Client: What is the target, and where does the binder sit on it?

Consultant: It is a DUF465 domain-containing protein from Bacteria, and the sequence used may be one domain of it. The modelled site is mostly helical and rich in charge: acidic Glu26, Glu27, Glu30, Asp50 and Asp54 lie among basic Arg47, Arg48, Lys55 and Lys81, with greasier spots at Met21, Tyr43 and Ile84. The structures and binding effects discussed here are all computed estimates, and only experiments could confirm them.

Client: Here are the two sequences, numbered sequentially along each chain rather than by an antibody scheme.

Target: MYGGTRAPARPRAKQNKEVGMEPRDEELIESLLPHNPELKAAYEEHRRLDAEVDKLSSKPFLSPAEQIEKKNLQKRKLIEKDKIMRILAEHRRSQAAGERA

Starting nanobody: EVQLVESGGGLVQPGGSLRLSCAASGRTAGLAGIAWFRQAPGQEREFVAGINTYGGTKLYADSVRGRFTNSRDNSKNTLYLQMNSLRAEDTAVYYCAARSFLASSDPDDPSSYSYWGQGTLVTVSS

Predicted starting complex, target first:
């Protein structure tokens, strides 16, 4: 809840806050989810971990153990995001190779 | 490509109630959370309440806990904020915001939210 209350006069999404994140990534994920079980697994786990972080964030204060748990959940979210980004990169390379064929 | 449209703002007396609505459209399947923020004149935008789209976990700022209730209809395209026991300090422009799966960081941080509505004014005055 701290330090994140800075707001511009008209809010805009922070662009490029997370390395490699683009609006097209979200569209590509949506199109691939029905066809890529590894992507679907990482996507669902990332969403589950995000919800667990929100449960801790809903508390007025966190014990030291809960602070550690939240940090660990956030690290696991990053691992799942990295899996997702790897799968997207592999798909894009496959598309580029097919276009040259 | 998510559009958010707030409604339900108005003038209300202290102790009164008001219900805000946020209609979401577009590519909503990729959203990780939908939330209400508010901004009073001369103040920074602050988190009010939110819902995580996975499992429906609800979040509330301490200043509104017990007075405001966040909910979502079964279609999952509309977020509501029921505001009870309103106080003068609740006067603000209320914004609906949505964060995508990839942009998520902290649910109460405005920088985590990629999509914002235009806002609806709530005035609590005797």

What holds the starting complex together?

Consultant: In the model, binder Arg99 forms salt bridges with target Asp50 and Asp54, and binder Asn52 hydrogen-bonds to the same pair. Binder Tyr54 lies against target Arg47, Arg48 and Ala51, while binder Phe101 sits among target Tyr43, His46, Arg47 and Ile84. This is the first parent sequence.

Client: Take Y54D and L59F in CDR2 with S111G in CDR3.

Consultant: This mutant is predicted to bind worse, so the parent sequence stays. The new Asp54 on the binder gains a salt bridge with target Arg47 but gives up Arg48 and Ala51. Phe59 keeps Leu59's contacts with target Asp54, Ser57 and Ser58, and Gly111 loses Ser111's contact with Lys14. One likely factor is that a small aspartate covers less surface than a broad tyrosine.

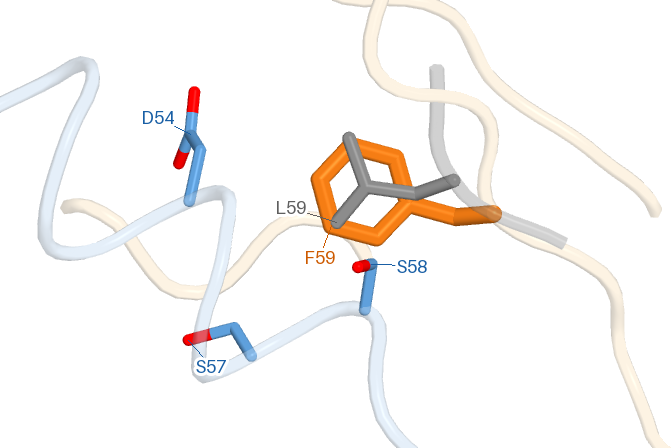
L59F, with the old side chain in gray, the new one in orange and target Asp54, Ser57 and Ser58 in blue. Only one of the repeated predictions is pictured each time, with dashes for its possible hydrogen bonds; the text counts only contacts that most of the models share.

Client: And three CDR3 substitutions: L102D, S105D and D108F?

Consultant: Together they are predicted to be harmless, with no clear gain, and the parent sequence is kept. Leu102 packs against target Met21 and Lys81; Asp102 only grazes Lys81. Residue 105 has slight contact either way, and Phe108 picks up target Ser57. Phe101 also gains Met21, which may offset some of the loss at 102.

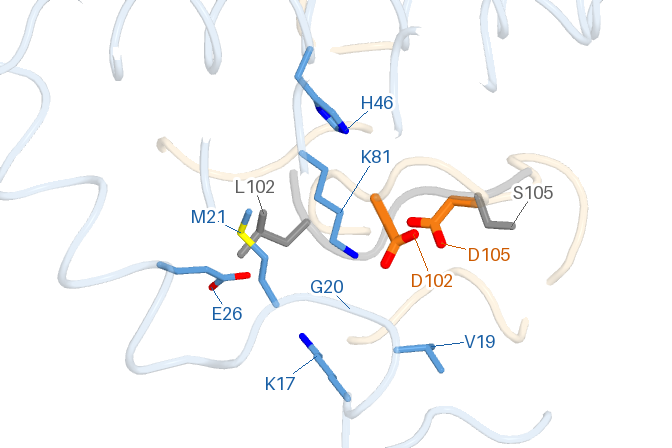
L102D and S105D, with target residues including Lys17, Met21 and Lys81.

Client: Next, A29L in CDR1, T57I in CDR2 and P107Y in CDR3.

Consultant: Predicted affinity increases, and this mutant becomes the parent sequence. Leu29 packs on target Glu30, which Ala29 only brushed. Ile57 retains Thr57's contacts with target Asp54 and Lys55, while Tyr107 keeps Pro107's contact with Ser57 but not the one with Asp54. The larger side chain at 29 may help, though nothing separates the three substitutions.

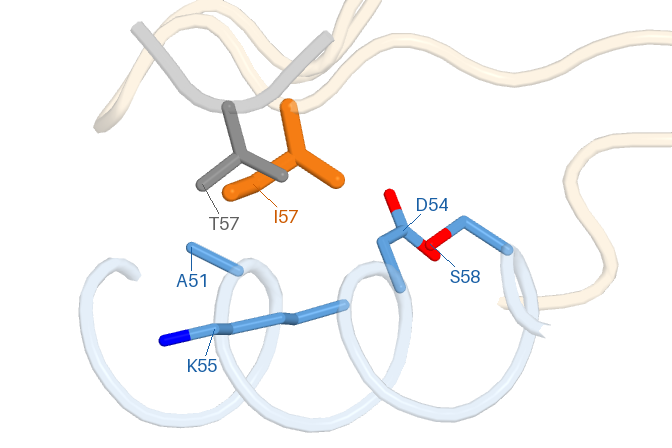
T57I beside target Ala51, Asp54, Lys55 and Ser58.

Client: What about S100E with A103S, both in CDR3?

Consultant: This pair is predicted to be severely damaging, and the parent sequence stands. There, Ser100 hydrogen-bonds to target Glu26, while Ala103 has no steady contact. The mutant's placement is too uncertain to read new contacts from. A plausible reason is repulsion, since Glu100 would bring negative charge towards negative Glu26.

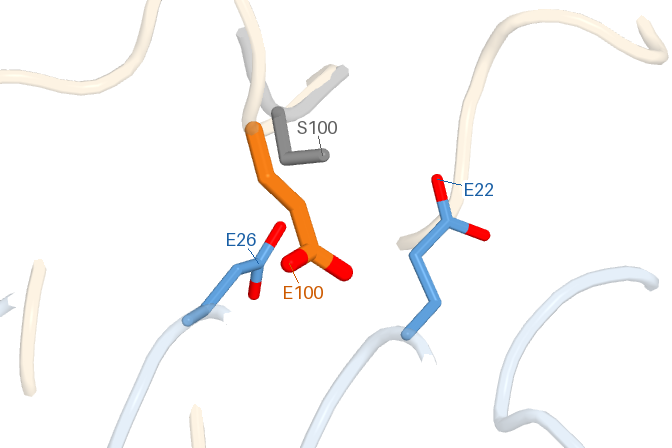
S100E laid onto the earlier design's pose, near target Glu22 and Glu26.

Client: R99K and Y107F, again in CDR3?

Consultant: They are predicted to be tolerated, leaving affinity about level, and are not carried forward. Arg99's salt bridges with target Asp50 and Asp54 shrink to a light touch on Asp50 by Lys99. Phe107 contacts target Asp54 where Tyr107 contacts Ser57. Both substitutions are conservative, keeping a positive charge at 99 and a similar ring at 107, which probably limits the harm.

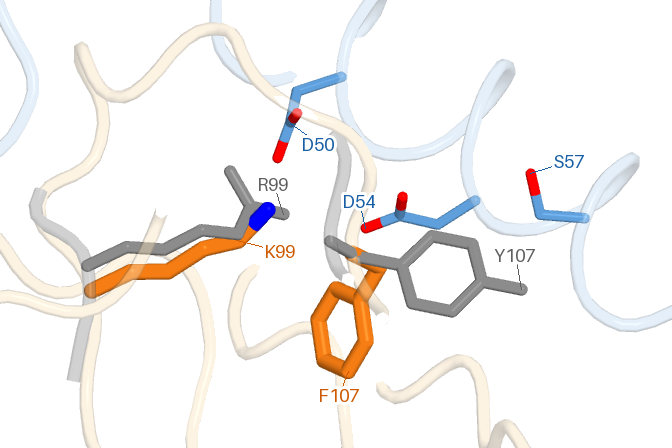
R99K and Y107F near target Asp50, Asp54 and Ser57.

Client: Now N52R in CDR2 with S100G in CDR3.

Consultant: Predicted affinity decreases sharply, so the parent sequence remains. Asn52 hydrogen-bonds to target Asp50 and Asp54 and rests on Ala51; Ser100 bonds to Glu26. No trustworthy pose emerges for the mutant. Glycine has no side chain to replace serine's hydrogen bond, but the share of blame due to Arg52 is unresolved.

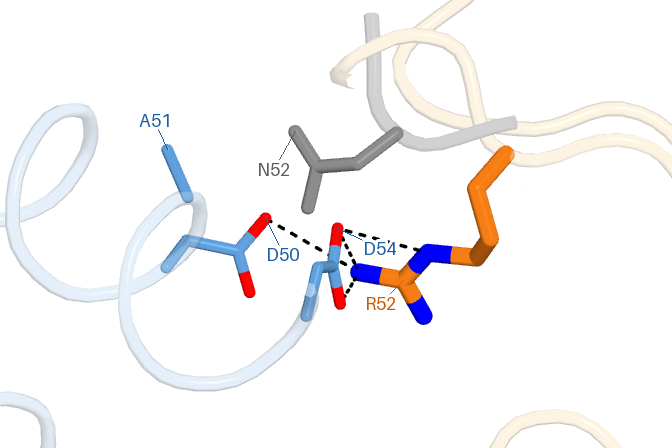
N52R near target Asp50, Ala51 and Asp54.

Client: N52G in CDR2, with R99K and L102V in CDR3?

Consultant: That combination is expected to reduce affinity greatly, and the parent sequence holds. Gly52 cannot supply asparagine's side-chain hydrogen bonds to target Asp50 and Asp54. In the parent, Leu102 packs on target Asp25, Glu26 and Ile29. The modelled complex is again unreliable. R99K is tolerated alongside Y107F, so the other two substitutions, or the combination, look more suspect.

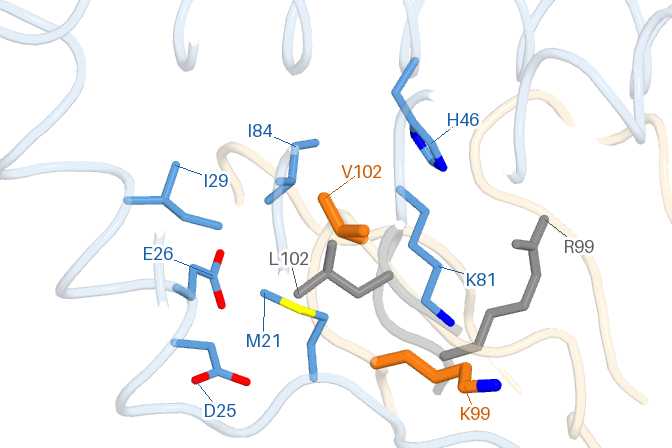
R99K and L102V, with target residues including Asp25, Glu26, Ile29 and Asp50's neighbour His46.

Client: L31I in CDR1, G55D in CDR2 and S100N in CDR3?

Consultant: This mutant is predicted to bind better and becomes the new parent sequence. Ile31 skims target Arg47 just as Leu31 does, and Asp55 lightly meets Ala51, where Gly55 has no steady contact. Asn100 trades the hydrogen bond to Glu26 for packing on Met21. Elsewhere, Leu29 gains target Leu33 and Tyr107 gains Ser58. These modest exchanges don't show which substitution matters.

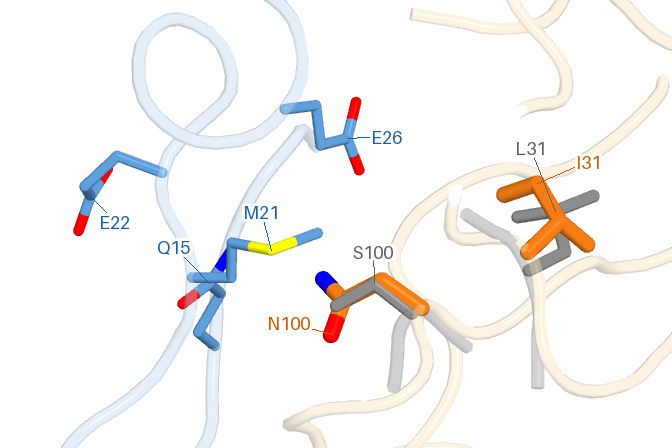
L31I and S100N, with target Gln15, Met21, Glu22 and Glu26.

Client: N52K and I57D in CDR2, plus N100M in CDR3?

Consultant: The trio is predicted to be highly damaging; the parent sequence is unchanged. It replaces Asn52, bonded to target Asp50 and Asp54, Ile57, packed on Lys55, and Asn100, packed on Met21. No dependable pose results. Lys52 has the right charge for the aspartates, so simple charge matching does not account for the loss.

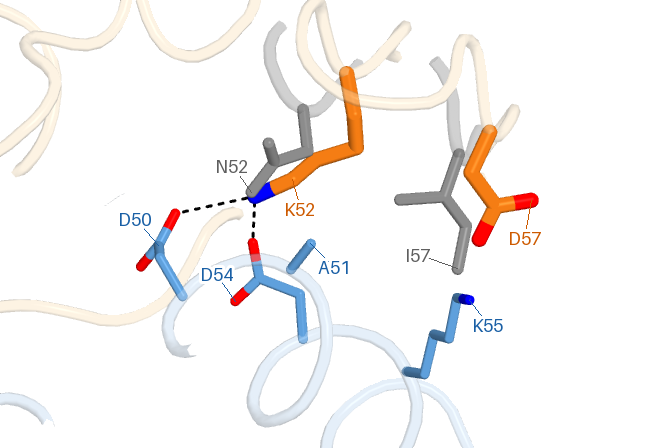
N52K and I57D near target Asp50, Ala51, Asp54 and Lys55.

Client: R27H in CDR1, with S105G and Y107W in CDR3?

Consultant: Predicted affinity decreases, and the parent sequence stays. Arg27's salt bridge with target Glu30 is lost, leaving His27 in slight contact with Glu27 and Glu30. Gly105 drops Ser105's hydrogen bond to Gln74. Trp107 hydrogen-bonds to target Asp54 but loses Ser57 and Ser58. Histidine's weaker positive charge probably suits the glutamates less well, though the three effects are not separated.

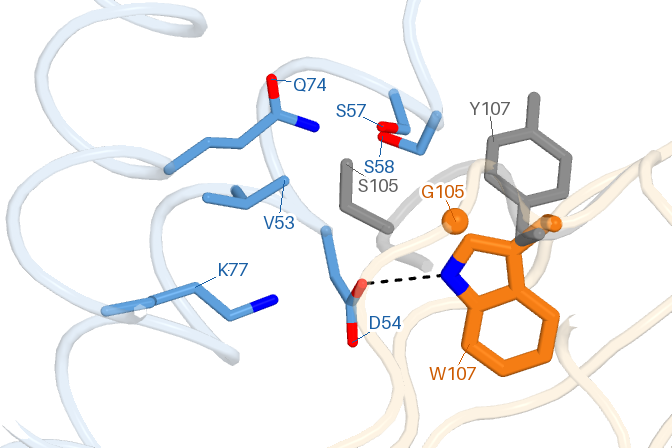
S105G and Y107W, with target residues including Asp54, Ser57, Ser58 and Gln74.

Client: Y54D in CDR2, with R99L and N100V in CDR3?

Consultant: It is predicted to be very harmful, so the parent sequence is retained. At stake are Tyr54's contacts with target Arg47, Arg48 and Ala51, Arg99's salt bridges with Asp50 and Asp54, and Asn100's packing on Met21. The mutant's pose is not credible enough to interpret. Leucine at 99 has no charge to offer the two aspartates, a likely contributor.

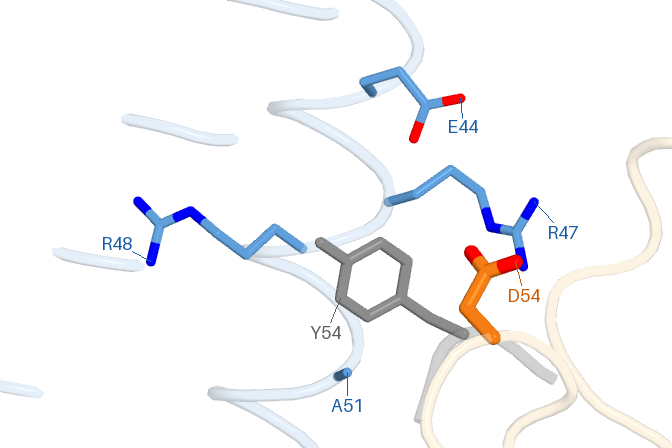
Y54D laid onto the earlier design's pose, near target Glu44, Arg47, Arg48 and Ala51.

Client: G30L in CDR1, N52R in CDR2 and N100G in CDR3?

Consultant: A large drop in affinity is predicted, and the parent sequence persists. Gly30 merely skirts target Met21 and Tyr43, whereas Asn52 bonds to Asp50 and Asp54 and Asn100 packs on Met21. The model offers no secure arrangement. Gly100 removes a contacting side chain, but it accompanies N52R here as before, so neither can be judged alone.

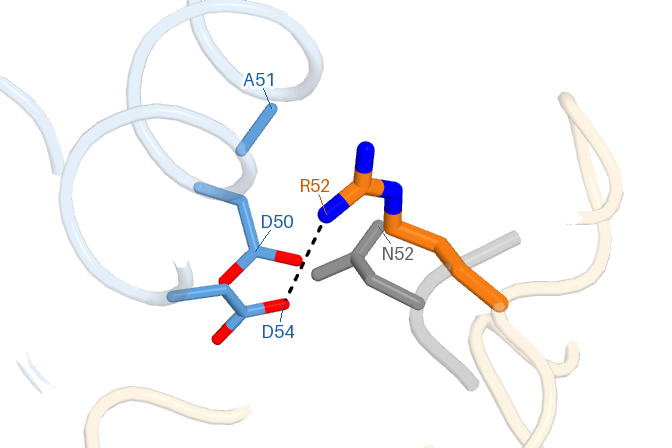
N52R near target Asp50, Ala51 and Asp54.

Client: D55G in CDR2 with Y107P in CDR3?

Consultant: This mutant is predicted to bind worse, and the parent sequence is kept. Gly55 loses a faint contact with target Ala51. Pro107 holds on to target Asp54 but not Ser57 or Ser58. Proline's smaller, non-aromatic side chain probably covers less, despite new packing on Asp54 by Asn52 and Ile57.

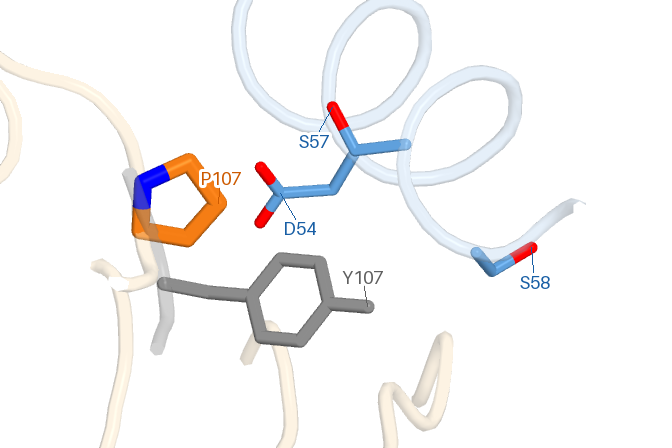
Y107P beside target Asp54, Ser57 and Ser58.

Client: D55L in CDR2, with L102I and Y107E in CDR3?

Consultant: The set is predicted to be strongly damaging, leaving the parent sequence in place. Leu102 packs on target Met21, His46 and Lys81, and Tyr107 on Asp54, Ser57 and Ser58; Asp55 contributes little. The replacement contacts cannot be trusted. Glu107 would put negative charge near target Asp54, a probable but unisolated problem.

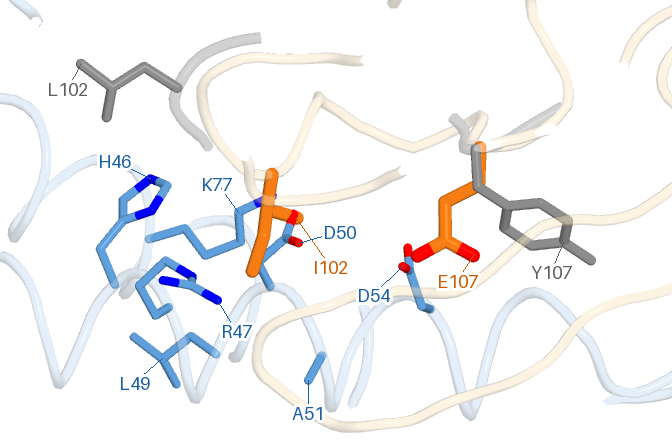
L102I and Y107E laid onto the earlier design's pose, with target residues including His46, Asp54 and Lys77.

Client: G30L in CDR1 with N100S in CDR3?

Consultant: The pair is predicted to be advantageous and becomes the parent sequence. Leu30 packs on target Glu26, Ile29 and Tyr43, where Gly30 has only fleeting contact. Ser100 exchanges Asn100's packing on Met21 for a hydrogen bond to Glu26. Asp55 also gains a salt bridge with target Lys55. Leucine's greasy side chain plausibly suits Ile29 and Tyr43, though the two substitutions arrive together.

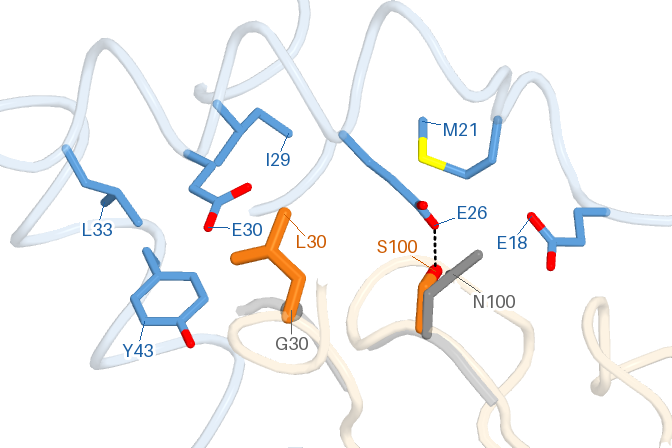
G30L and N100S, with target residues including Glu26, Ile29 and Tyr43.

Client: L59K in CDR2 with A103G in CDR3?

Consultant: Predicted affinity falls steeply, and the parent sequence stays. Yet Lys59 keeps Leu59's contact with target Asp54, adds a salt bridge to it and reaches Ser58. Gly103 just touches Asp50 and Lys77, while Leu102 loses its backbone hydrogen bond to Lys81. These contacts don't explain so large a loss.

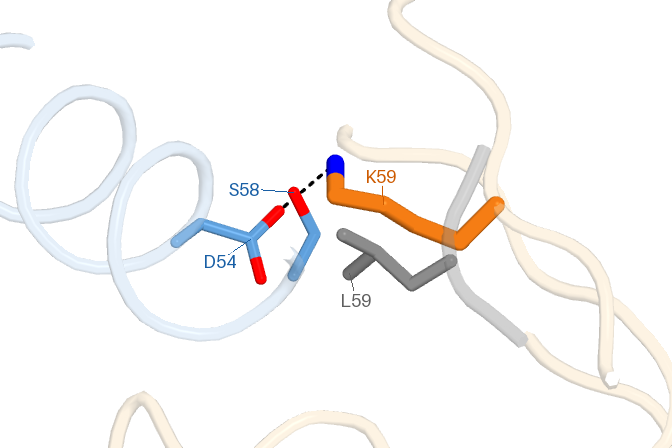
L59K beside target Asp54 and Ser58.

Client: Which sequence is best overall?

Consultant: The parent sequence from G30L with N100S, predicted to bind far better than the start. It carries A29L, G30L, L31I, G55D, T57I and P107Y, with serine restored at 100.

Final nanobody: EVQLVESGGGLVQPGGSLRLSCAASGRTLLIAGIAWFRQAPGQEREFVAGINTYDGIKLYADSVRGRFTNSRDNSKNTLYLQMNSLRAEDTAVYYCAARSFLASSDYDDPSSYSYWGQGTLVTVSS

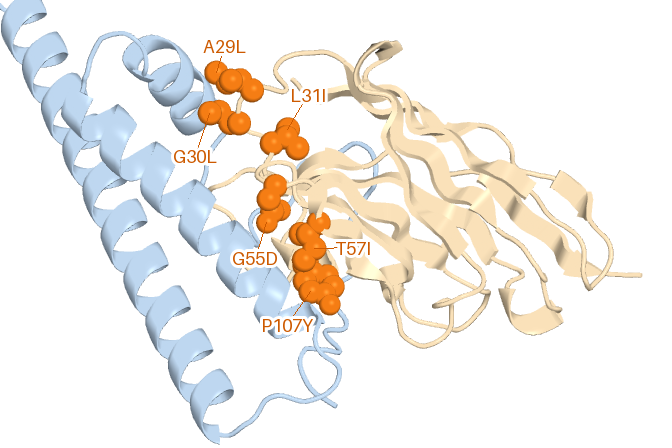
The whole final complex, with the target pale blue, the binder pale orange and the changed side chains as orange spheres.

Client: So what does this target want from a binder?

Consultant: The predictions favor positive charge facing its acidic residues: arginine at 27 for Glu30, and arginine at 99 for Asp50 and Asp54, where lysine is tolerated in one pairing. They favor keeping Asn52, since every mutant replacing it does far worse, though always in company. Tyr54 also merits keeping, as both mutants with aspartate there lose predicted affinity.

Leucines at 29 and 30 and isoleucine at 57 appear in the improved designs, giving greasy contact beside the charges. At 107, tyrosine looks best and phenylalanine is tolerated, while tryptophan, proline and glutamate all occur in weaker mutants. Serine at 100 suits Glu26; asparagine can also serve, but glutamate is best avoided. Leu59 is safer than lysine, even though lysine gains a salt bridge. Position 102 is less clear: aspartate is tolerated in one mutant, while valine and isoleucine appear only in poor combinations. The general lesson is to match charge where it faces its opposite, fill the greasy spots, and not assume that one added salt bridge improves the whole interface.